Designing a minibinder against an archaeal OB domain

The target is an OB domain-containing protein from Archaea, and the sequence used here may be just one domain of it.

Target sequence: MKAKDLRAESKVDSIELTVTSKGEVREFSSRSGAVGKVCDCKVKDADGDELQVTLWNEEIERVQANDRIRISNGWVREWRGNLQVSAGRYGRLEVLK

The site spans several strands and loops. It presents the aromatic side chains of F28, W56, W75, W79 and Y90 among many arginines, including R26, R31, R77, R80 and R89, and a few acidic residues such as E9 and D40.

The starting binder is an 86-residue helical miniprotein: DSDFYFLRYLLREEPGEEAGEFEDELRELLERFPDSRRVRRLLREAGDEAERILEEAEDDRRERRRRVRRMFRRRRREIRRIMREQ

The predicted pose of the binder on its target:
């Protein structure tokens, strides 16, 4: 799939993207003691269309700028006109060689 | 804000437009009232409630979705009330 095929509030079976930059890493915690990290990244597809990818927890350290990644069973959200894709609870993020 | 990012994490794959609308309204609330004790309480309570729903309905996707949507409607009413009163 390509970025132009994505629709807000829908599932993504598989999309391949190139990371152009990583945003600021933010930490969060709950009162129950759960802790985590989040990072919003800029990415582009093979056609050069830009979007954002949200990385959670260990995904952040696995992904570097200029990596190619594949998100499978991901989720698409829209914020202020920009699409954001993440692997979500049941999806997968892979770093490609 | 830690509570906001935790809530994003818990709801990161919640389907439907309501999840996106809820997140948008929360971002607006935080931008407008960044130091409000009432806003911080709302975020904390929503995160606790979402966490509880996901744990209690772990194996029942339909029940989880129903409870999360009910939470969205309740919390969005609270957001609107805060917007009016502050």
């Amino acid at each position: 799939m390509k970025a132009k095929d994505l629709r807000a509030e829908s599932k993504v079976d598989s999309i391949e993207l190139t990371v152009t930059s990583k945003g600021e890493v933010r930490e969060f915690s709950s009162r129950s003691g759960a802790v985590g990290k989040v990072c919003d990244c800029k990415v582009k597809d093979a056609d050069g269309d830009e979007l954002q990818v949200t990385l959670w927890n260990e995904e952040i350290e696995r992904v570097q700028a200029n990596d190619r990644i594949r998100i499978s069973n991901g989720w698409v959200r829209e914020w202020r006109g920009n699409l954001q894709v993440s692997a979500g609870r049941y999806g997968r993020l892979e770093v490609l060689k | 804000d830690s509570d906001f990012y935790f809530l994003r994490y818990l709801l990161r794959e919640e389907p439907g437009e309501e999840a996106g609308e809820f997140e948008d309204e929360l971002r607006e609330l935080l931008e407008r009232f960044p130091d409000s004790r009432r806003v911080r309480r709302l975020l904390r309570e929503a995160g606790d409630e979402a966490e509880r729903i996901l744990e209690e309905a772990e194996d029942d996707r339909r029940e989880r979705r129903r409870r999360v949507r009910r939470m969205f409607r309740r919390r969005r009413r609270e957001i609107r009330r805060i917007m009016r009163e502050q």

All structures and effects on binding described here come from computation, not experiment. Each mutant is made from the best design so far, the incumbent, and compared with it. Mutations are always in the binder.

1. E17R comes out far behind in the prediction. Binder E17, in helix 2, rests against target E9, and an arginine might seem a natural partner for that acid. The mutant, however, cannot be placed reliably on the target, so there are no new contacts from which to explain the loss.

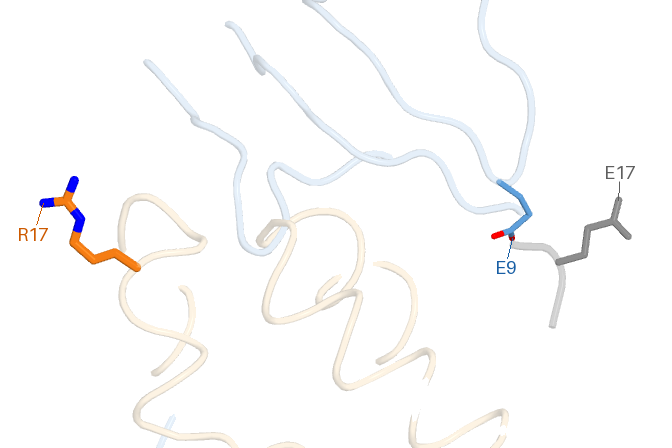
E17R is laid onto the earlier design's pose beside target E9, with the old side chain in gray, the new one in orange and the target in blue. Here and below, any dashes link polar atoms that lie close in one sampled model; the discussion ignores those that don't recur across predictions.

2. L54V leaves the prediction about level. The leucine, in helix 3, only grazes target R89, and the shorter valine has no consistent contact with the target. There seems to be little here to lose, and the starting design remains the incumbent.

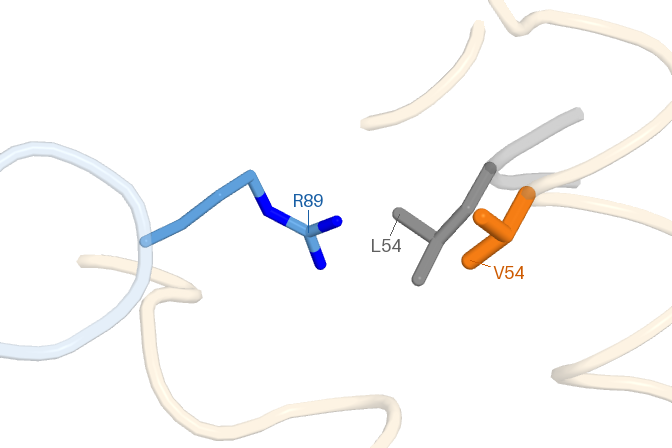
L54V is shown with target R89.

3. G16T brings a large predicted gain. In the loop between helices 1 and 2, glycine and threonine alike only brush target E9 and W75, but their neighbours shift. Binder R12 gains hydrogen bonds to the backbone of target G88 and R89, binder E14 trades its backbone hydrogen bond with target R77 for a bond to target Y90, and binder E13 stops leaning on that tyrosine. Threonine is less flexible than glycine and may settle the loop in a shape that suits the site. This mutant becomes the incumbent.

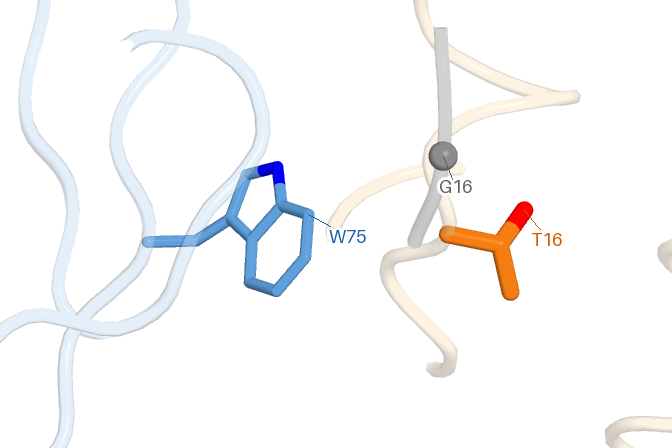
G16T is shown with target W75.

4. D24N comes out ahead in the prediction. The aspartate, in helix 2, forms a salt bridge with target R77 but also lies near the like charge of target E9. Asparagine hydrogen-bonds to target R77 and the backbone of target E78, and retains the contact with target W79. The neutral amide probably relieves repulsion while supplying a hydrogen-bond donor of much the same size. The incumbent now carries G16T and D24N.

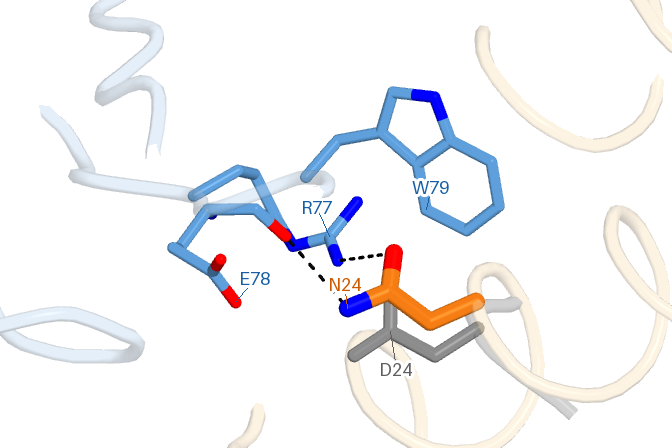
D24N is shown with target R77, E78 and W79.

5. E13D gives a predicted loss. Both acids, in helix 1, lie against target R89 and form a salt bridge with it, but the mutant lacks the backbone-to-backbone hydrogen bond between binder R12 and target R89. Keeping the charge pair with a shorter side chain may pull the backbone out of position.

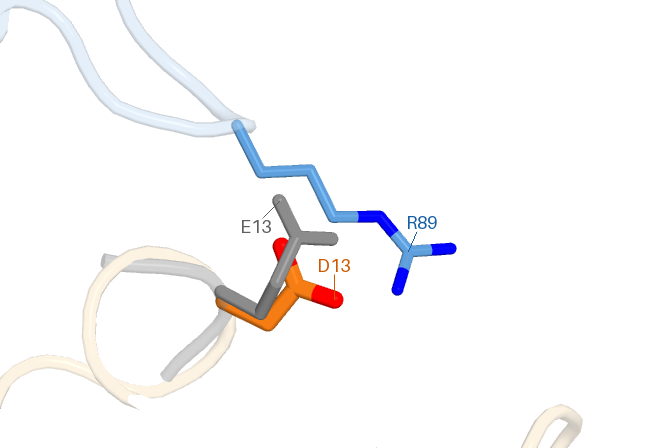
E13D is shown with target R89.

6. Y9R falls behind in the prediction. The tyrosine, in helix 1, nestles against target F28 and W56. Arginine reaches both, but binder R12 loses its hydrogen bond to the backbone of target G88. A rigid ring plausibly fits this aromatic patch better than a flexible, charged chain does.

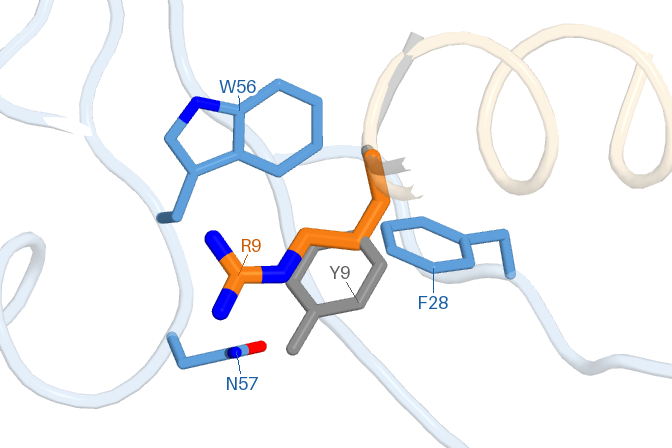
Y9R is shown with target F28, W56 and N57.

7. E31R produces a large predicted loss. The glutamate, in helix 2, forms a salt bridge with target R80, whereas the new arginine puts a positive charge beside it. Turning attraction into repulsion is the likely cost.

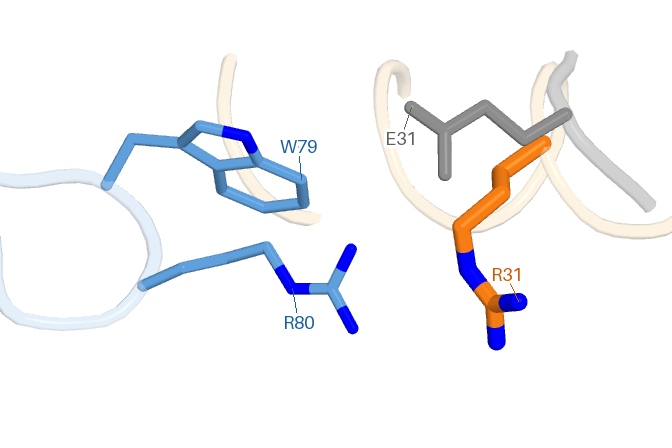
E31R is shown with target W79 and R80.

8. E31K also comes out far behind in the prediction. Lysine likewise replaces the salt bridge to target R80 with a meeting of like charges. That two differently shaped cations fare alike points to charge as the cause.

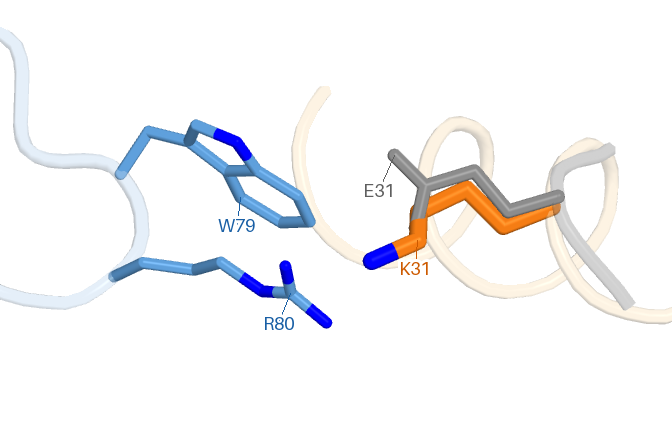
E31K is shown with target W79 and R80.

9. Y5D makes little difference to the prediction. The tyrosine, in helix 1, lies across target R26, F28 and V38. Aspartate still touches the last two and forms a salt bridge with the first, although binder R8 now sits near the like charge of target R26. The new attraction may offset that repulsion and the missing ring. The incumbent keeps its tyrosine.

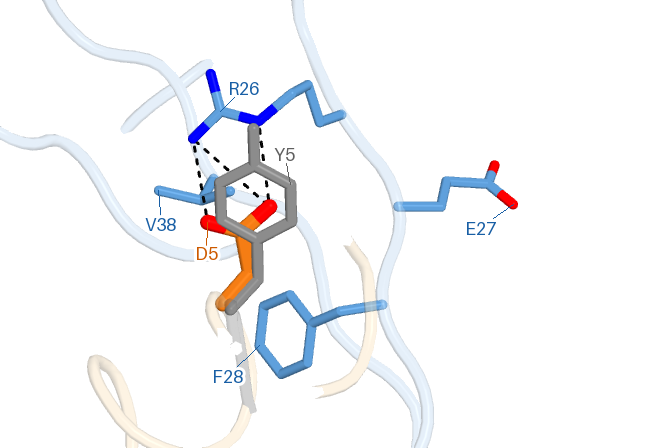
Y5D is shown with target R26, E27, F28 and V38.

10. With R27V, the predicted loss is large. The arginine, in helix 2, lies against target W79, and so does valine, so the contacts alone do not explain the result. One possibility is that arginine offers the indole ring a cation–π interaction, which a small hydrophobic group cannot supply.

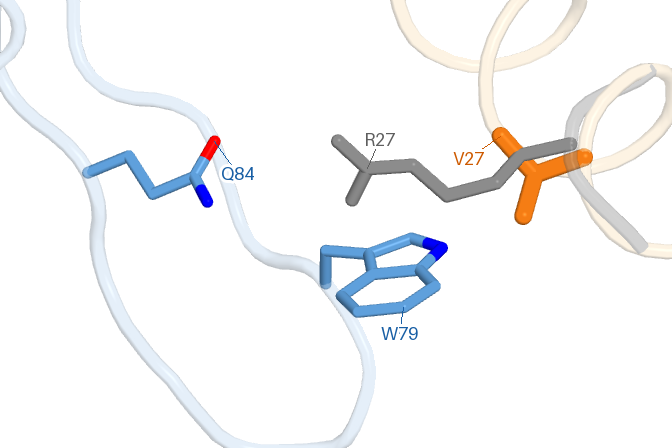
R27V is shown with target W79 and Q84.

11. R27N lands far behind in the prediction as well. Asparagine still touches target W79, but the packing around that ring changes: binder F4 and E23 make contact with it while binder N24 loses contact. Binder R8 also gives up a hydrogen bond to target T54. Polarity alone apparently cannot replace arginine's length and charge.

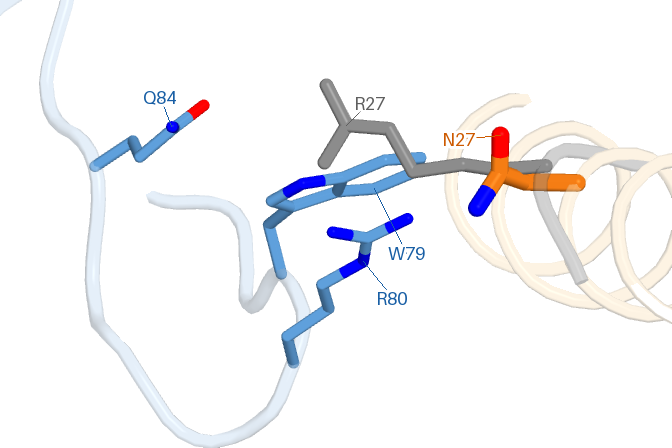
R27N is shown with target W79, R80 and Q84.

12. E31Y is a predicted loss, though a smaller one than with arginine or lysine here. Tyrosine makes only glancing contact with target R80, and the salt bridge is gone. Together these mutants suggest that removing the attraction has one cost and adding repulsion has another.

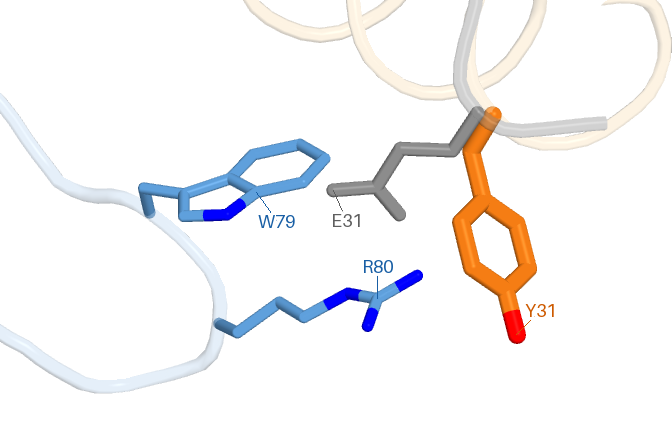
E31Y is shown with target W79 and R80.

13. P15L comes out behind in the prediction. The loop proline touches target W75 and Y90, while leucine keeps only the tryptophan. Binder R12 loses its packing against target G88 and its backbone bond with target R89, and binder E14 switches from target Y90 back to target R77. Much of the arrangement that came with G16T is undone, suggesting that proline's rigidity helps to hold it.

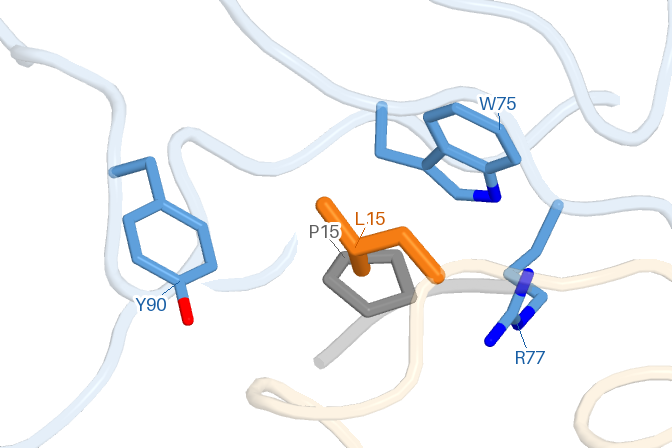
P15L is shown with target W75, R77 and Y90.

14. E23K roughly ties with the incumbent in the prediction and is not kept. The glutamate, in helix 2, forms a salt bridge with target R77, whereas lysine only skims target R77, E78 and Q84. Target R77 loses its hydrogen bonds to binder G20 and N24 but finds the backbone of binder L11. That alternative partner may explain why this charge reversal is tolerated.

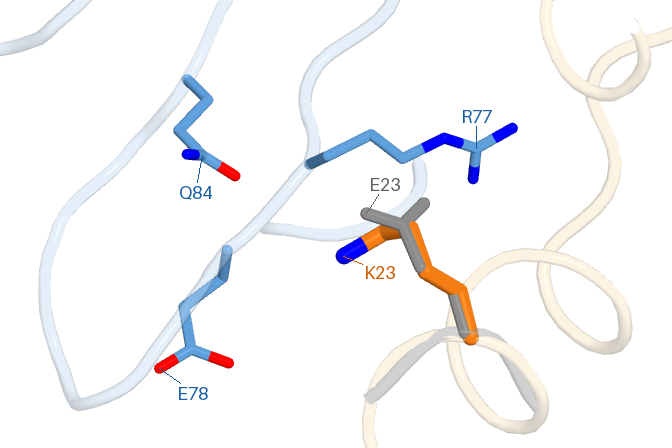
E23K is shown with target R77, E78 and Q84.

15. N24H results in a predicted loss. Asparagine bonds to both target R77 and the backbone of target E78. Histidine bonds to target E78 and rests against it and target W79, but target R77 loses its bonds to this position and to binder G20. The bulkier ring probably disturbs that network, and new contacts from binder Y5 to target R26 and binder E31 to target W79 do not make up the difference.

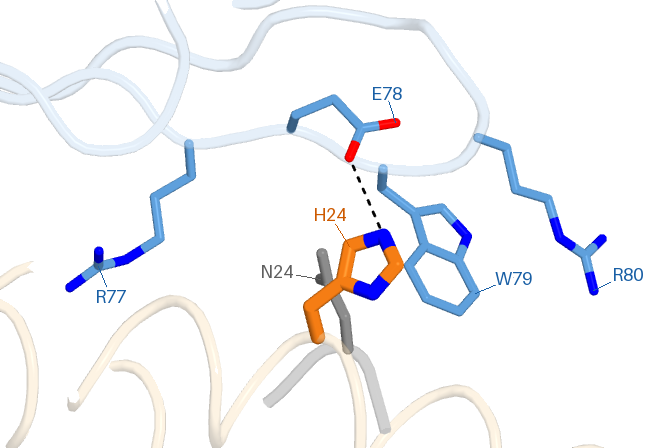
N24H is shown with target R77, E78, W79 and R80.

16. T16L puts the design behind in the prediction. Like threonine, leucine only brushes target E9 and W75, and it also grazes target R77. That arginine loses its hydrogen bonds to binder G20 and N24, and the backbone bond between binder R12 and target R89 disappears. Since threonine beats both glycine and leucine, the loop may need restraint without much bulk.

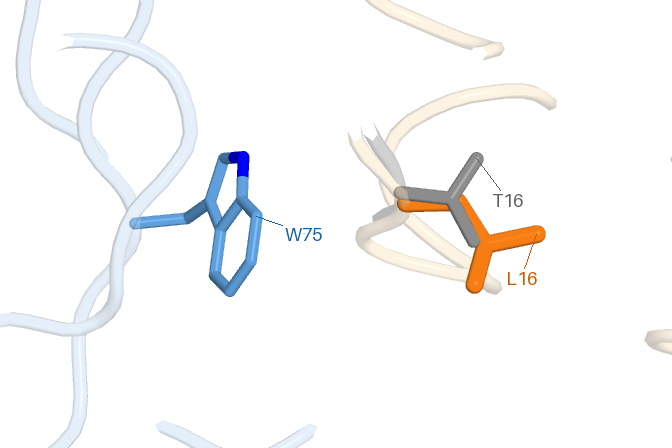
T16L is shown with target W75.

17. R27Y brings a large predicted loss. Tyrosine keeps the contact with target W79 and adds one with target R80. Binder F4 and E23 also meet the tryptophan and binder Y5 bonds to target R26, while binder R8 loses its bond to target T54. Extra contacts do not rescue the mutant, which fits a specific preference for arginine beside this ring.

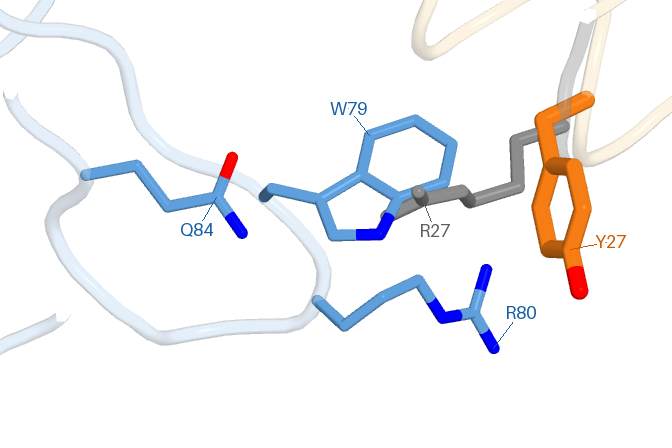
R27Y is shown with target W79, R80 and Q84.

18. F6E comes out about even in the prediction. The phenylalanine, in helix 1, sits against target F28 and S30. Glutamate keeps both contacts and adds a salt bridge to target R31 and a hydrogen bond to its backbone. Binder R44 and E51 also gain contacts with that arginine, but the hydrogen bonds from binder R8 to target T54 and binder E51 to target S32 are lost. The changes appear to cancel, and the incumbent stands.

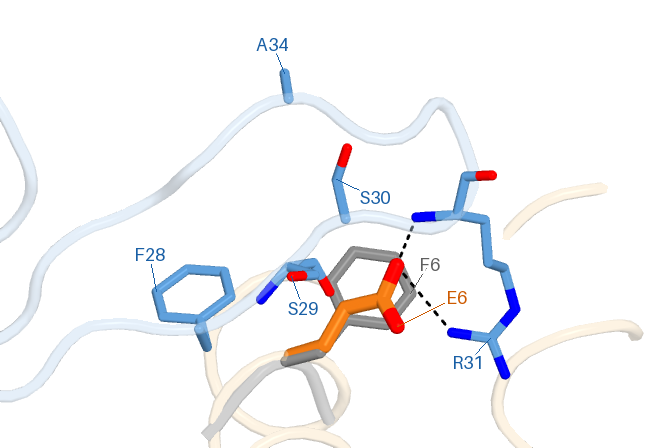
F6E is shown with target F28, S29, S30, R31 and A34.

19. Y5E yields no clear predicted gain or loss and is not kept. Like aspartate, glutamate exchanges tyrosine's packing against target R26 for a salt bridge and still touches target F28 and V38. Binder R8 again ends up near target R26, so the same trade seems to apply with either acid.

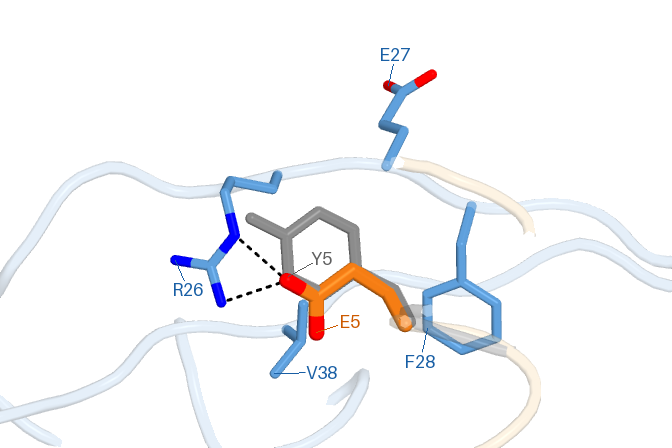
Y5E is shown with target R26, E27, F28 and V38.

The best design overall carries G16T and D24N. It comes out far ahead of the start in the prediction, and its interface is modelled with confidence.

Final sequence: DSDFYFLRYLLREEPTEEAGEFENELRELLERFPDSRRVRRLLREAGDEAERILEEAEDDRRERRRRVRRMFRRRRREIRRIMREQ

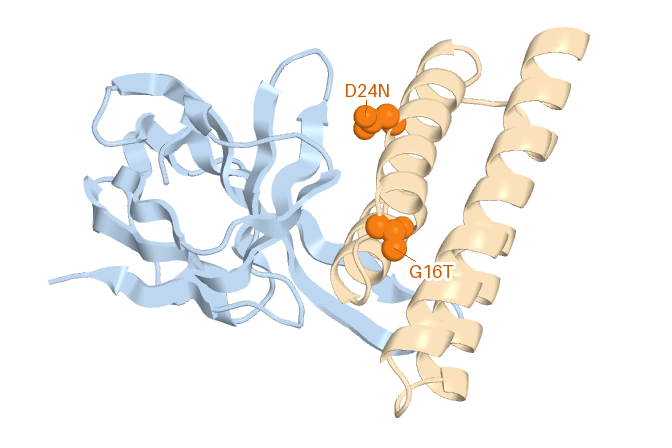
The final complex is shown with the target in pale blue, the binder in pale orange and the side chains changed by G16T and D24N as orange spheres.

The predictions favor a binder that covers the target's aromatic residues and hydrogen-bonds to its exposed backbone. In helix 1, they prefer the ring of binder Y9 against target F28 and W56, and the longer acid at binder position 13 beside target R89. In the loop, they favor rigid P15 and compact T16, which appear to help binder R12 meet the target's backbone. In helix 2, they favor a small neutral amide at position 24 for target R77 and E78, arginine at 27 against target W79, and glutamate at 31 opposite target R80.

The predictions tolerate, one at a time, an acid at binder position 5, glutamate at 6, lysine at 23 and valine at 54. They disfavor arginine at 9, aspartate at 13, leucine at 15 or 16, histidine at 24 and tyrosine at 31. They weigh most heavily against arginine at 17, a positive charge at 31, and replacing binder R27 with any of the neutral side chains tried.